Mutating a minibinder against a SnoaL-like protein

The target was a bacterial SnoaL-like domain-containing protein. Its binding site was a surface of beta strands and neighbouring loops, with hydrophobic and aromatic side chains alongside polar and charged ones.

Target sequence: MTESDFKEWLEKYLRPQEQRSADKIKEIFAEDGVYWWGPYGEPRQGVNAIYEHHRNALSHQEDIHYSYEILATTEAYGLARFYLKIKDHNPGAPNRYEGIFMVHLNEENKCTLFEEWYNFTTVDE

Starting binder, 64 residues: EREFTPEERRVRERLMREFGRTLSPEDEAIGIRLFEALLQTGVSVEEAELAAMRFASYALERAR

Modelled complex:
């Protein structure tokens, strides 16, 4: 992938979430895509599971703001550092996330493997 | 960016040696950058190493 392709994919992934929408997930993930949201749990397998994971998270989040810096882009995958500011409706939930996305795209620019590693905290607003 | 601890530097050096033996120069550089970037987010060295090793596994699988 080019850096431009990677940036376009990241915008399709992140911008709808600012509108609390997971609808774009089914367009940008491969049907058999794999999504990891940390080093320890089981991944989400398949586009429908990935969609449901994001839909559930968005159901209790609002005022989502993102930024990122592309760290590397190769033919098959890209690496980005991200920052999220979120207002979460669940008591005691984190409202700041910072971490790394690793995104593998196929020739149709659909994600086949997504890995996210992150830290989080709660700050007074 | 904060300075790495002695332990974090030891793990980085171990990863550099392992990745230098097993990965292409490009994949090695990316794996180390992933490790360093994660340390700067405040995750544990163990978590950052796990992420870098998982990346390396995928890079090796792709090279086959």
């Amino acid at each position: 992938m080019t850096e431009s392709d990677f940036k376009e994919w990241l915008e399709k992934y992140l911008r709808p979430q600012e509108q609390r929408s997971a609808d774009k997930i089914k367009e940008i993930f491969a049907e058999d895509g794999v999504y990891w949201w940390g080093p320890y749990g089981e991944p989400r397998q398949g586009v429908n599971a990935i969609y449901e994971h994001h839909r559930n998270a968005l159901s209790h989040q609002e005022d989502i703001h993102y930024s990122y810096e592309i760290l590397a882009t190769t033919e098959a995958y890209g690496l980005a550092r991200f920052y999220l500011k979120i207002k979460d409706h669940n008591p005691g939930a984190p409202n700041r996330y910072e971490g790394i996305f690793m995104v593998h795209l196929n020739e149709e620019n659909k994600c086949t493997l997504f890995e996210e590693w992150y830290n989080f905290t709660t700050v007074d607003e | 960016e904060r300075e790495f601890t002695p332990e974090e530097r030891r793990v980085r050096e171990r990863l550099m040696r392992e990745f230098g033996r097993t990965l292409s120069p490009e994949d090695e550089a990316i794996g180390i950058r992933l490790f360093e970037a994660l340390l700067q987010t405040g995750v544990s060295v163990e978590e950052a190493e796990l992420a870098a090793m998982r990346f390396a596994s995928y890079a090796l699988e792709r090279a086959r």

The binder met the site through helix 2, helix 3 and their connecting loop, covering target residues that included L79, I100, M102 and W117. All structures and changes in binding were computed predictions, and none was measured experimentally. Each candidate was made from, and compared with, the best binder up to that point, called the parent sequence.

1. A37G, in helix 2, weakened the modelled interaction. Alanine had rested against target I100, whereas glycine made no steady contact. Losing the methyl group probably cost both packing and helix stability.

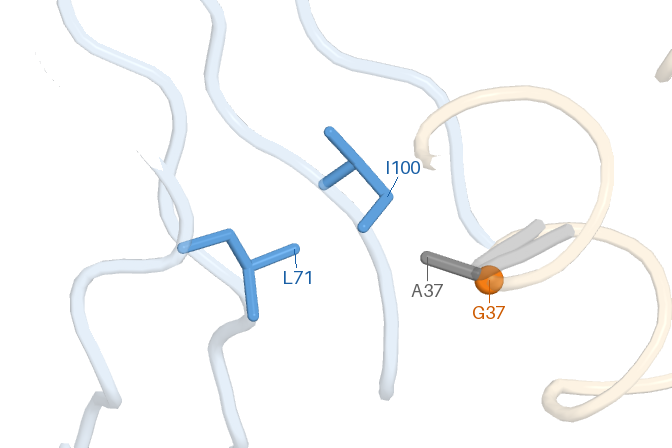
A37G is shown with the old side chain in gray, the new one in orange, and target L71 and I100 in blue. Each close-up shows one of several predicted models, with close polar atoms joined by dashes; the text goes by what most predictions agree on, which may be fewer bonds.

2. With R33K in helix 2 and R62T in helix 3, the candidate scored about level with the parent sequence, which was retained. Lysine kept arginine's hydrogen bond to the target L71 backbone and also reached target L79. Threonine gave up target H104 and only grazed target Y77.

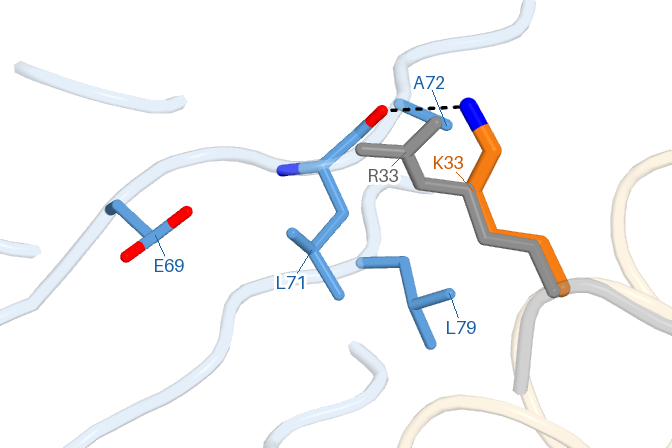
R33K is shown with target E69, L71, A72 and L79.

3. The helix 3 pair A51R and F55M scored far below the parent sequence. Alanine had faced target W117, and phenylalanine target Y77 and M102, but the candidate could not be placed reliably. Arginine may have been too bulky, although its effect was not isolated.

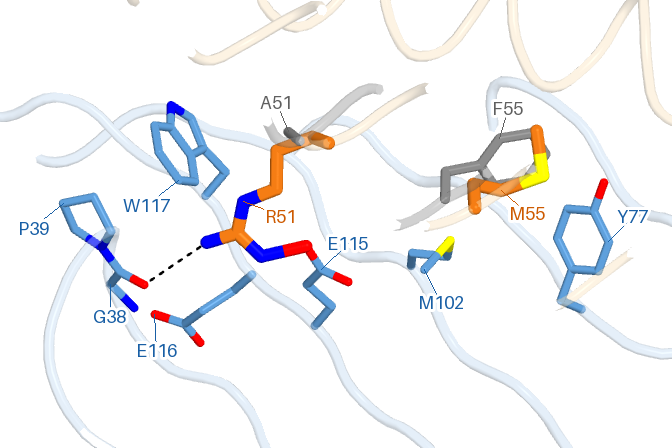
A51R and F55M appear with target residues including Y77, M102 and W117.

4. E26P and L38E, both in helix 2, made the modelled interaction much weaker. Binder E26 had touched target T74, and binder L38 had covered target I100 and W117. No dependable binding arrangement emerged. Either a charge on that hydrophobic patch or a proline in the helix could have been responsible.

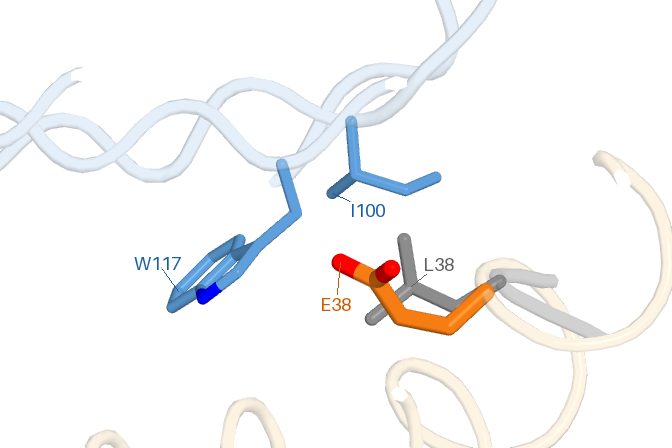
L38E is laid onto the earlier design's pose, beside target I100 and W117.

5. T41Y, at the end of helix 2, scored below the parent sequence. Threonine had contacted target E98 and made a backbone hydrogen bond to target N119. With tyrosine the binder's placement became uncertain, suggesting little room for a ring.

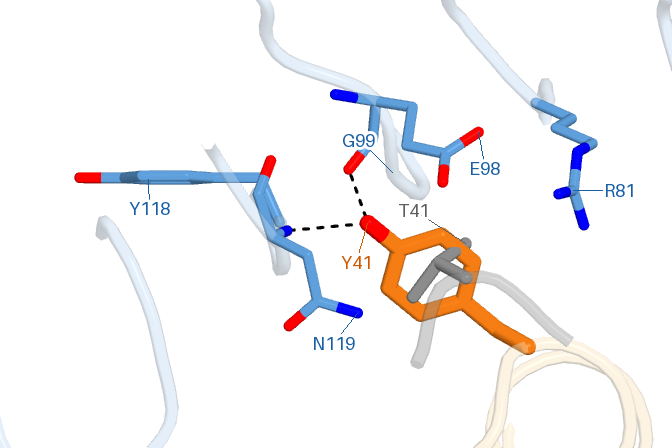
T41Y is shown with target R81, E98, G99, Y118 and N119.

6. Combining L38E with E47V in helix 3 weakened the modelled interaction. Binder E47 had lain against target loop residues P39 and Y40, and the new contacts could not be established. Both candidates carrying L38E lost ground, which cast suspicion on that charge without isolating it.

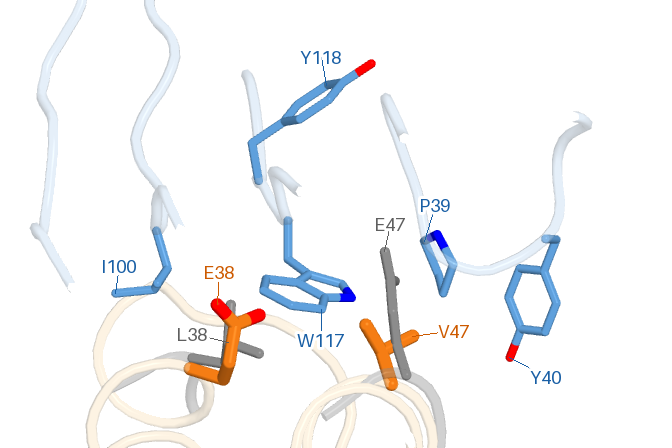
L38E and E47V appear with target P39, Y40, I100, W117 and Y118.

7. With L34M in helix 2 and V43L in the loop, the modelled interaction grew stronger, and both mutations entered the parent sequence. Methionine kept leucine's contacts with target L79, I100 and W117 and added target M102. Binder L43 stayed against target N119, although binder G42 lost its backbone hydrogen bond there. Longer hydrophobic side chains may have filled the surface better, but neither mutation could be credited alone.

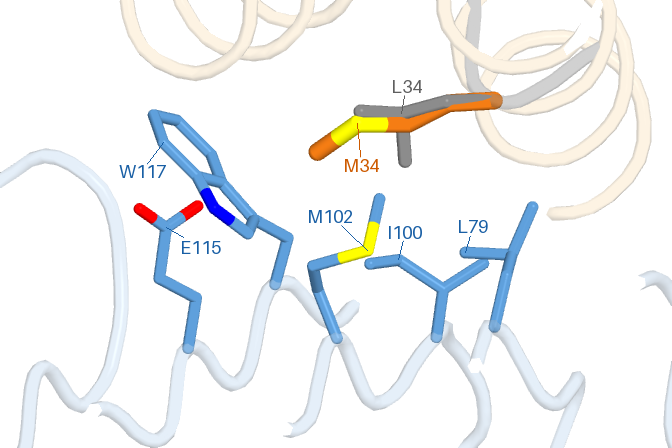
L34M is shown with target L79, I100, M102, E115 and W117.

8. I30L and A37P, in helix 2, scored far below the parent sequence. Isoleucine had nestled among target A72, T74, Y77 and M102, while alanine had lightly touched target L71 and I100. The candidate had no reliable pose, plausibly because proline disrupted the helix, though leucine's different branching may have contributed.

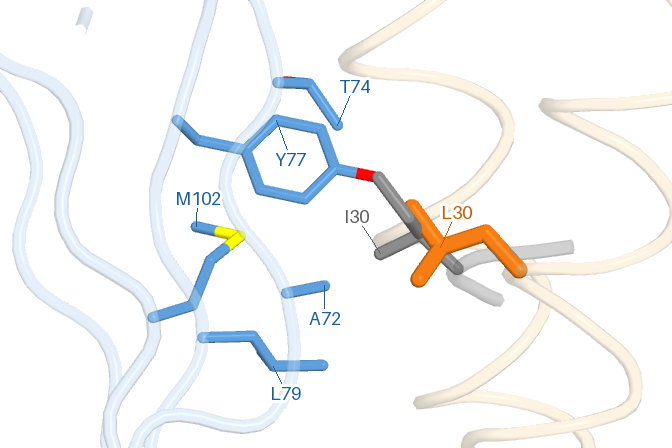
I30L appears with target A72, T74, Y77, L79 and M102.

9. L38W with T41D, also in helix 2, greatly weakened the modelled interaction. The earlier contacts, leucine's with target I100 and W117 and threonine's with target E98, G99 and N119, could no longer be assigned. Tryptophan may have crowded the patch, or aspartate may have repelled target E98.

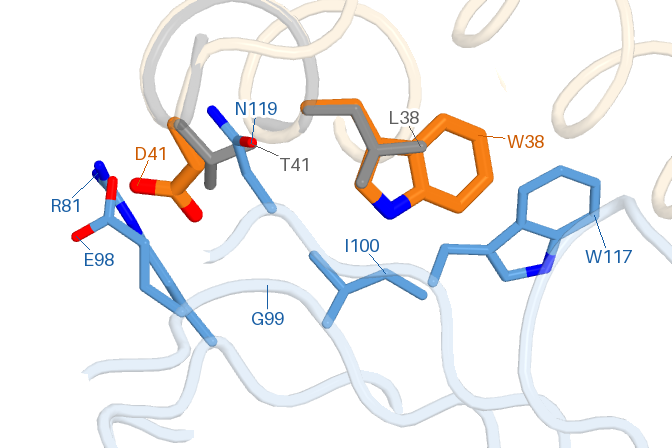
T41D and L38W are laid onto the earlier design's pose, with target residues including E98, I100 and W117.

10. R54Q and F55N, in helix 3, put the candidate far below the parent sequence. Arginine had lain against target W36 and W117 and hydrogen-bonded to the target P39 backbone, while phenylalanine had covered target Y77 and M102. The shorter polar replacements probably could not supply that packing, although their geometry was uncertain.

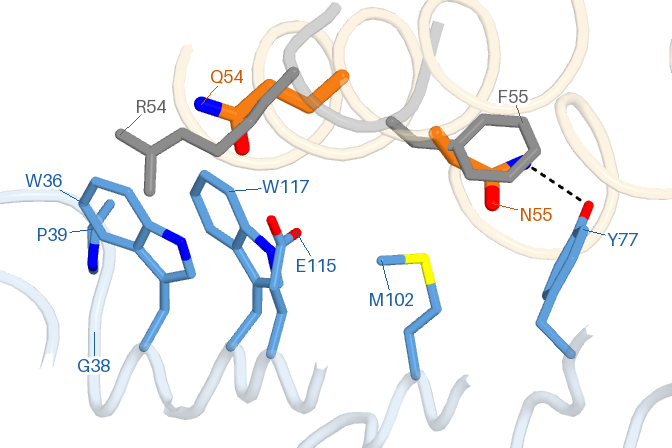
R54Q and F55N are shown with target residues including W36, P39, Y77, M102 and W117.

11. A51L alone made the modelled interaction much weaker. Leucine still met target W117 from helix 3, and binder R54 and Y58 gained polar bonds to target E115. However, helix 2 residues lost contacts with target T74, L79 and I100. The larger side chain seemed to act as a wedge that shifted the binder.

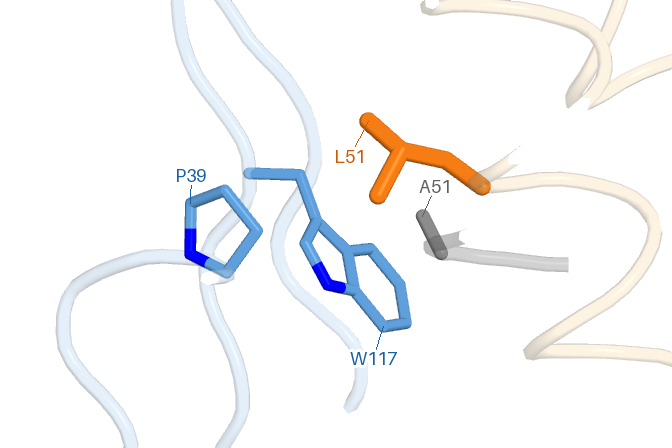
A51L appears beside target P39 and W117.

12. The candidate carrying E26F in helix 2 and Y58F in helix 3 scored far below the parent sequence. Glutamate had touched target T74, while tyrosine had contacted target L113 and hydrogen-bonded to target W36. Phenylalanine lacks the hydroxyl for that bond, but the complex was too uncertain to show the cause.

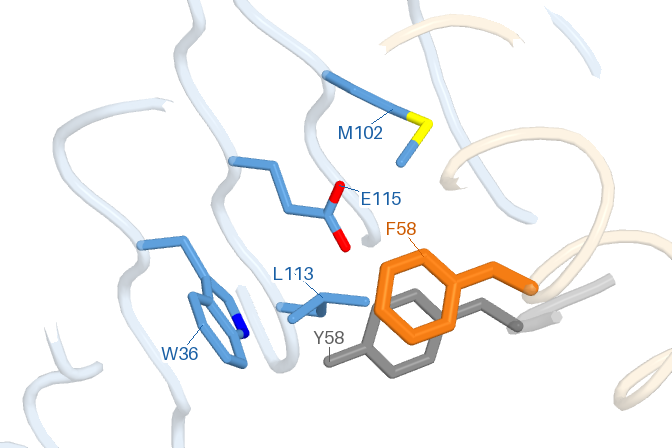
Y58F is shown with target W36, M102, L113 and E115.

13. F55L strengthened the modelled interaction and was carried forward. Leucine kept the contact with target Y77 but released target M102, which binder Y58 now reached. Target E115 gained a salt bridge from binder R54 and a hydrogen bond from binder Y58. The smaller hydrophobic residue may have let helix 3 settle better, outweighing contacts lost by binder R33 and T41.

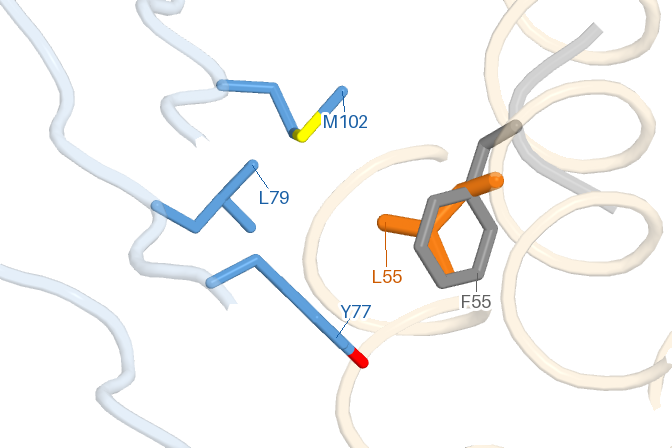
F55L appears with target Y77, L79 and M102.

14. On its own, E26F scored below the parent sequence. The ring touched target T74 as glutamate had, but neighbouring binder D27 lost its hydrogen bond to target Y77. A new contact between binder L55 and target L79 apparently did not compensate.

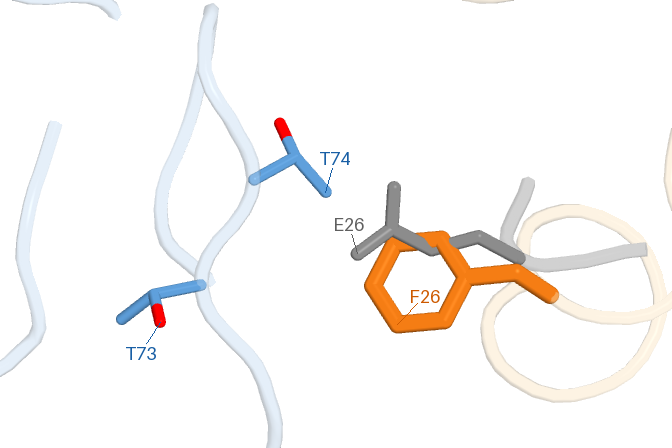
E26F is shown beside target T73 and T74.

15. After R33Y, in helix 2, the modelled interaction was much weaker. Tyrosine stayed against target L71 but lost the hydrogen bond to its backbone, and binder M34 lost target I100. Lysine had preserved that bond in candidate 2, so a flexible, positively charged side chain appeared to suit this position.

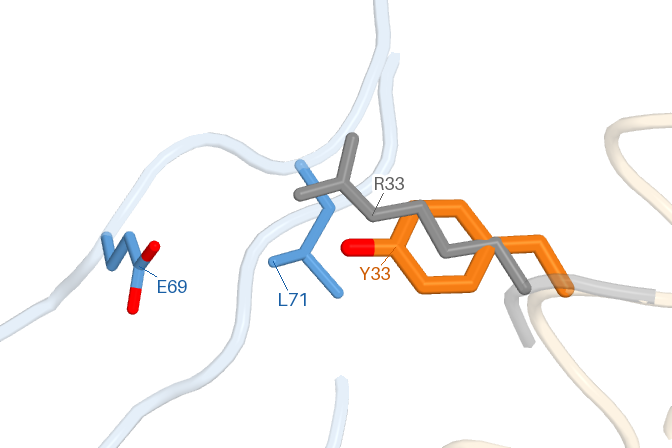
R33Y appears with target E69 and L71.

16. L43V in the loop and L55D in helix 3 together scored below the parent sequence. Binder L43 had contacted target W117 and N119, whereas valine only brushed target Y118 and N119. Position 55 left target Y77, and its aspartate hydrogen-bonded to target H104 but sat close to the like charge of target E115. Looser packing and repulsion were both plausible causes.

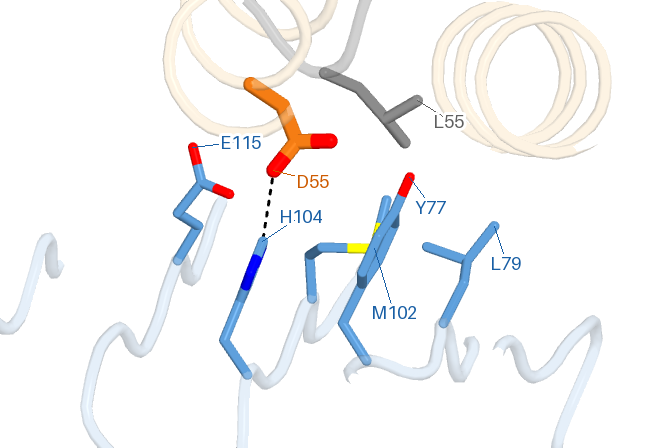
L55D is shown with target Y77, L79, M102, H104 and E115.

17. Y58F by itself weakened the modelled interaction. The ring remained against target M102, H104 and L113 but lost its contact and hydrogen bond with target E115. Because only a hydroxyl was removed, this pointed to the value of a polar partner for that glutamate.

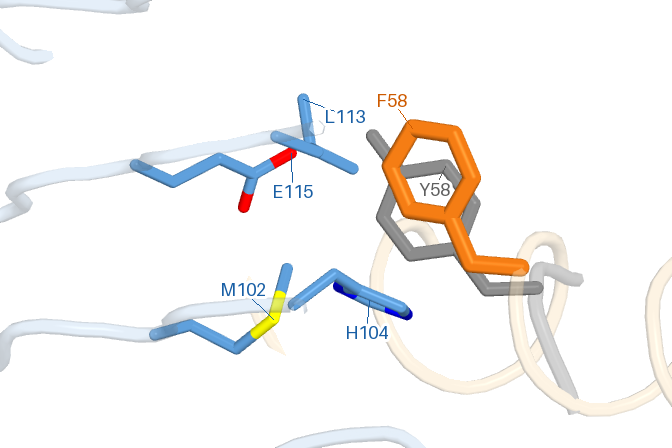
Y58F appears with target M102, H104, L113 and E115.

18. T41S in helix 2 and Y58R in helix 3 scored above the parent sequence, and both were kept. Serine retained threonine's contacts and added hydrogen bonds to target R81 and E98. Arginine left target M102 and H104, stayed against target L113, and took over the salt bridge to target E115 from binder R54. Either set of new polar bonds could have explained the gain.

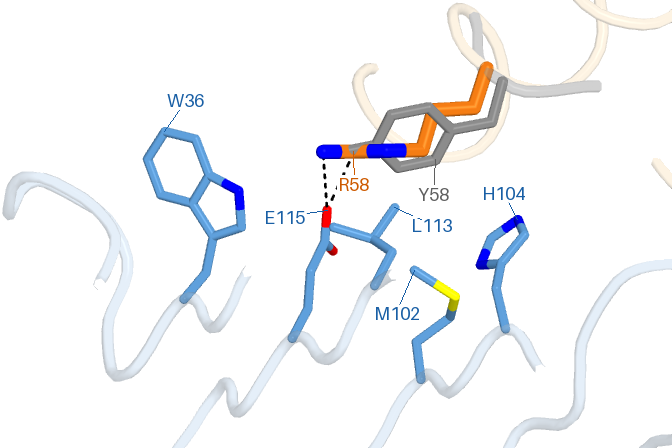
Y58R is shown with target W36, M102, H104, L113 and E115.

Candidate 18 was the best overall. It carried L34M, T41S, V43L, F55L and Y58R, scored far above the starting binder, and had a confidently predicted interface.

Final sequence: EREFTPEERRVRERLMREFGRTLSPEDEAIGIRMFEALLQSGLSVEEAELAAMRLASRALERAR

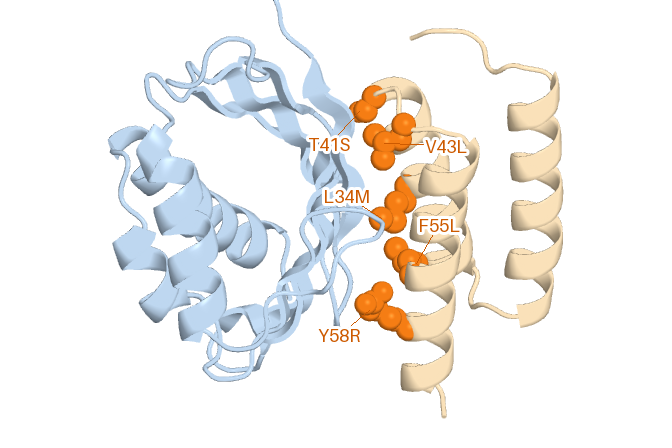
The final complex is shown with the target in pale blue, the binder in pale orange, and side chains that differ from the start as orange spheres.

Overall, the predictions favored a closely fitted hydrophobic centre over target L79, I100 and W117, supplied by binder M34 and L38 and flanked by binder L43, although these three positions were only tested in paired mutations. Size mattered nearby: alanine was preferred to glycine at binder position 37 and to leucine at 51, while leucine was preferred to phenylalanine at 55, facing target Y77.

Around that centre, the predictions favored polar side chains matched to their neighbours. These were arginine or possibly lysine at binder position 33 beside target L71, a small hydroxyl residue at 41 near target R81 and E98, and tyrosine or arginine at 58 to bond with target E115. They argued against aromatic rings at binder positions 26, 33 and 41. On the less direct evidence of paired mutations, they also disfavored proline in helix 2, tryptophan at 38, short polar residues at 54 and 55, and acidic residues at 38, 41 and 55.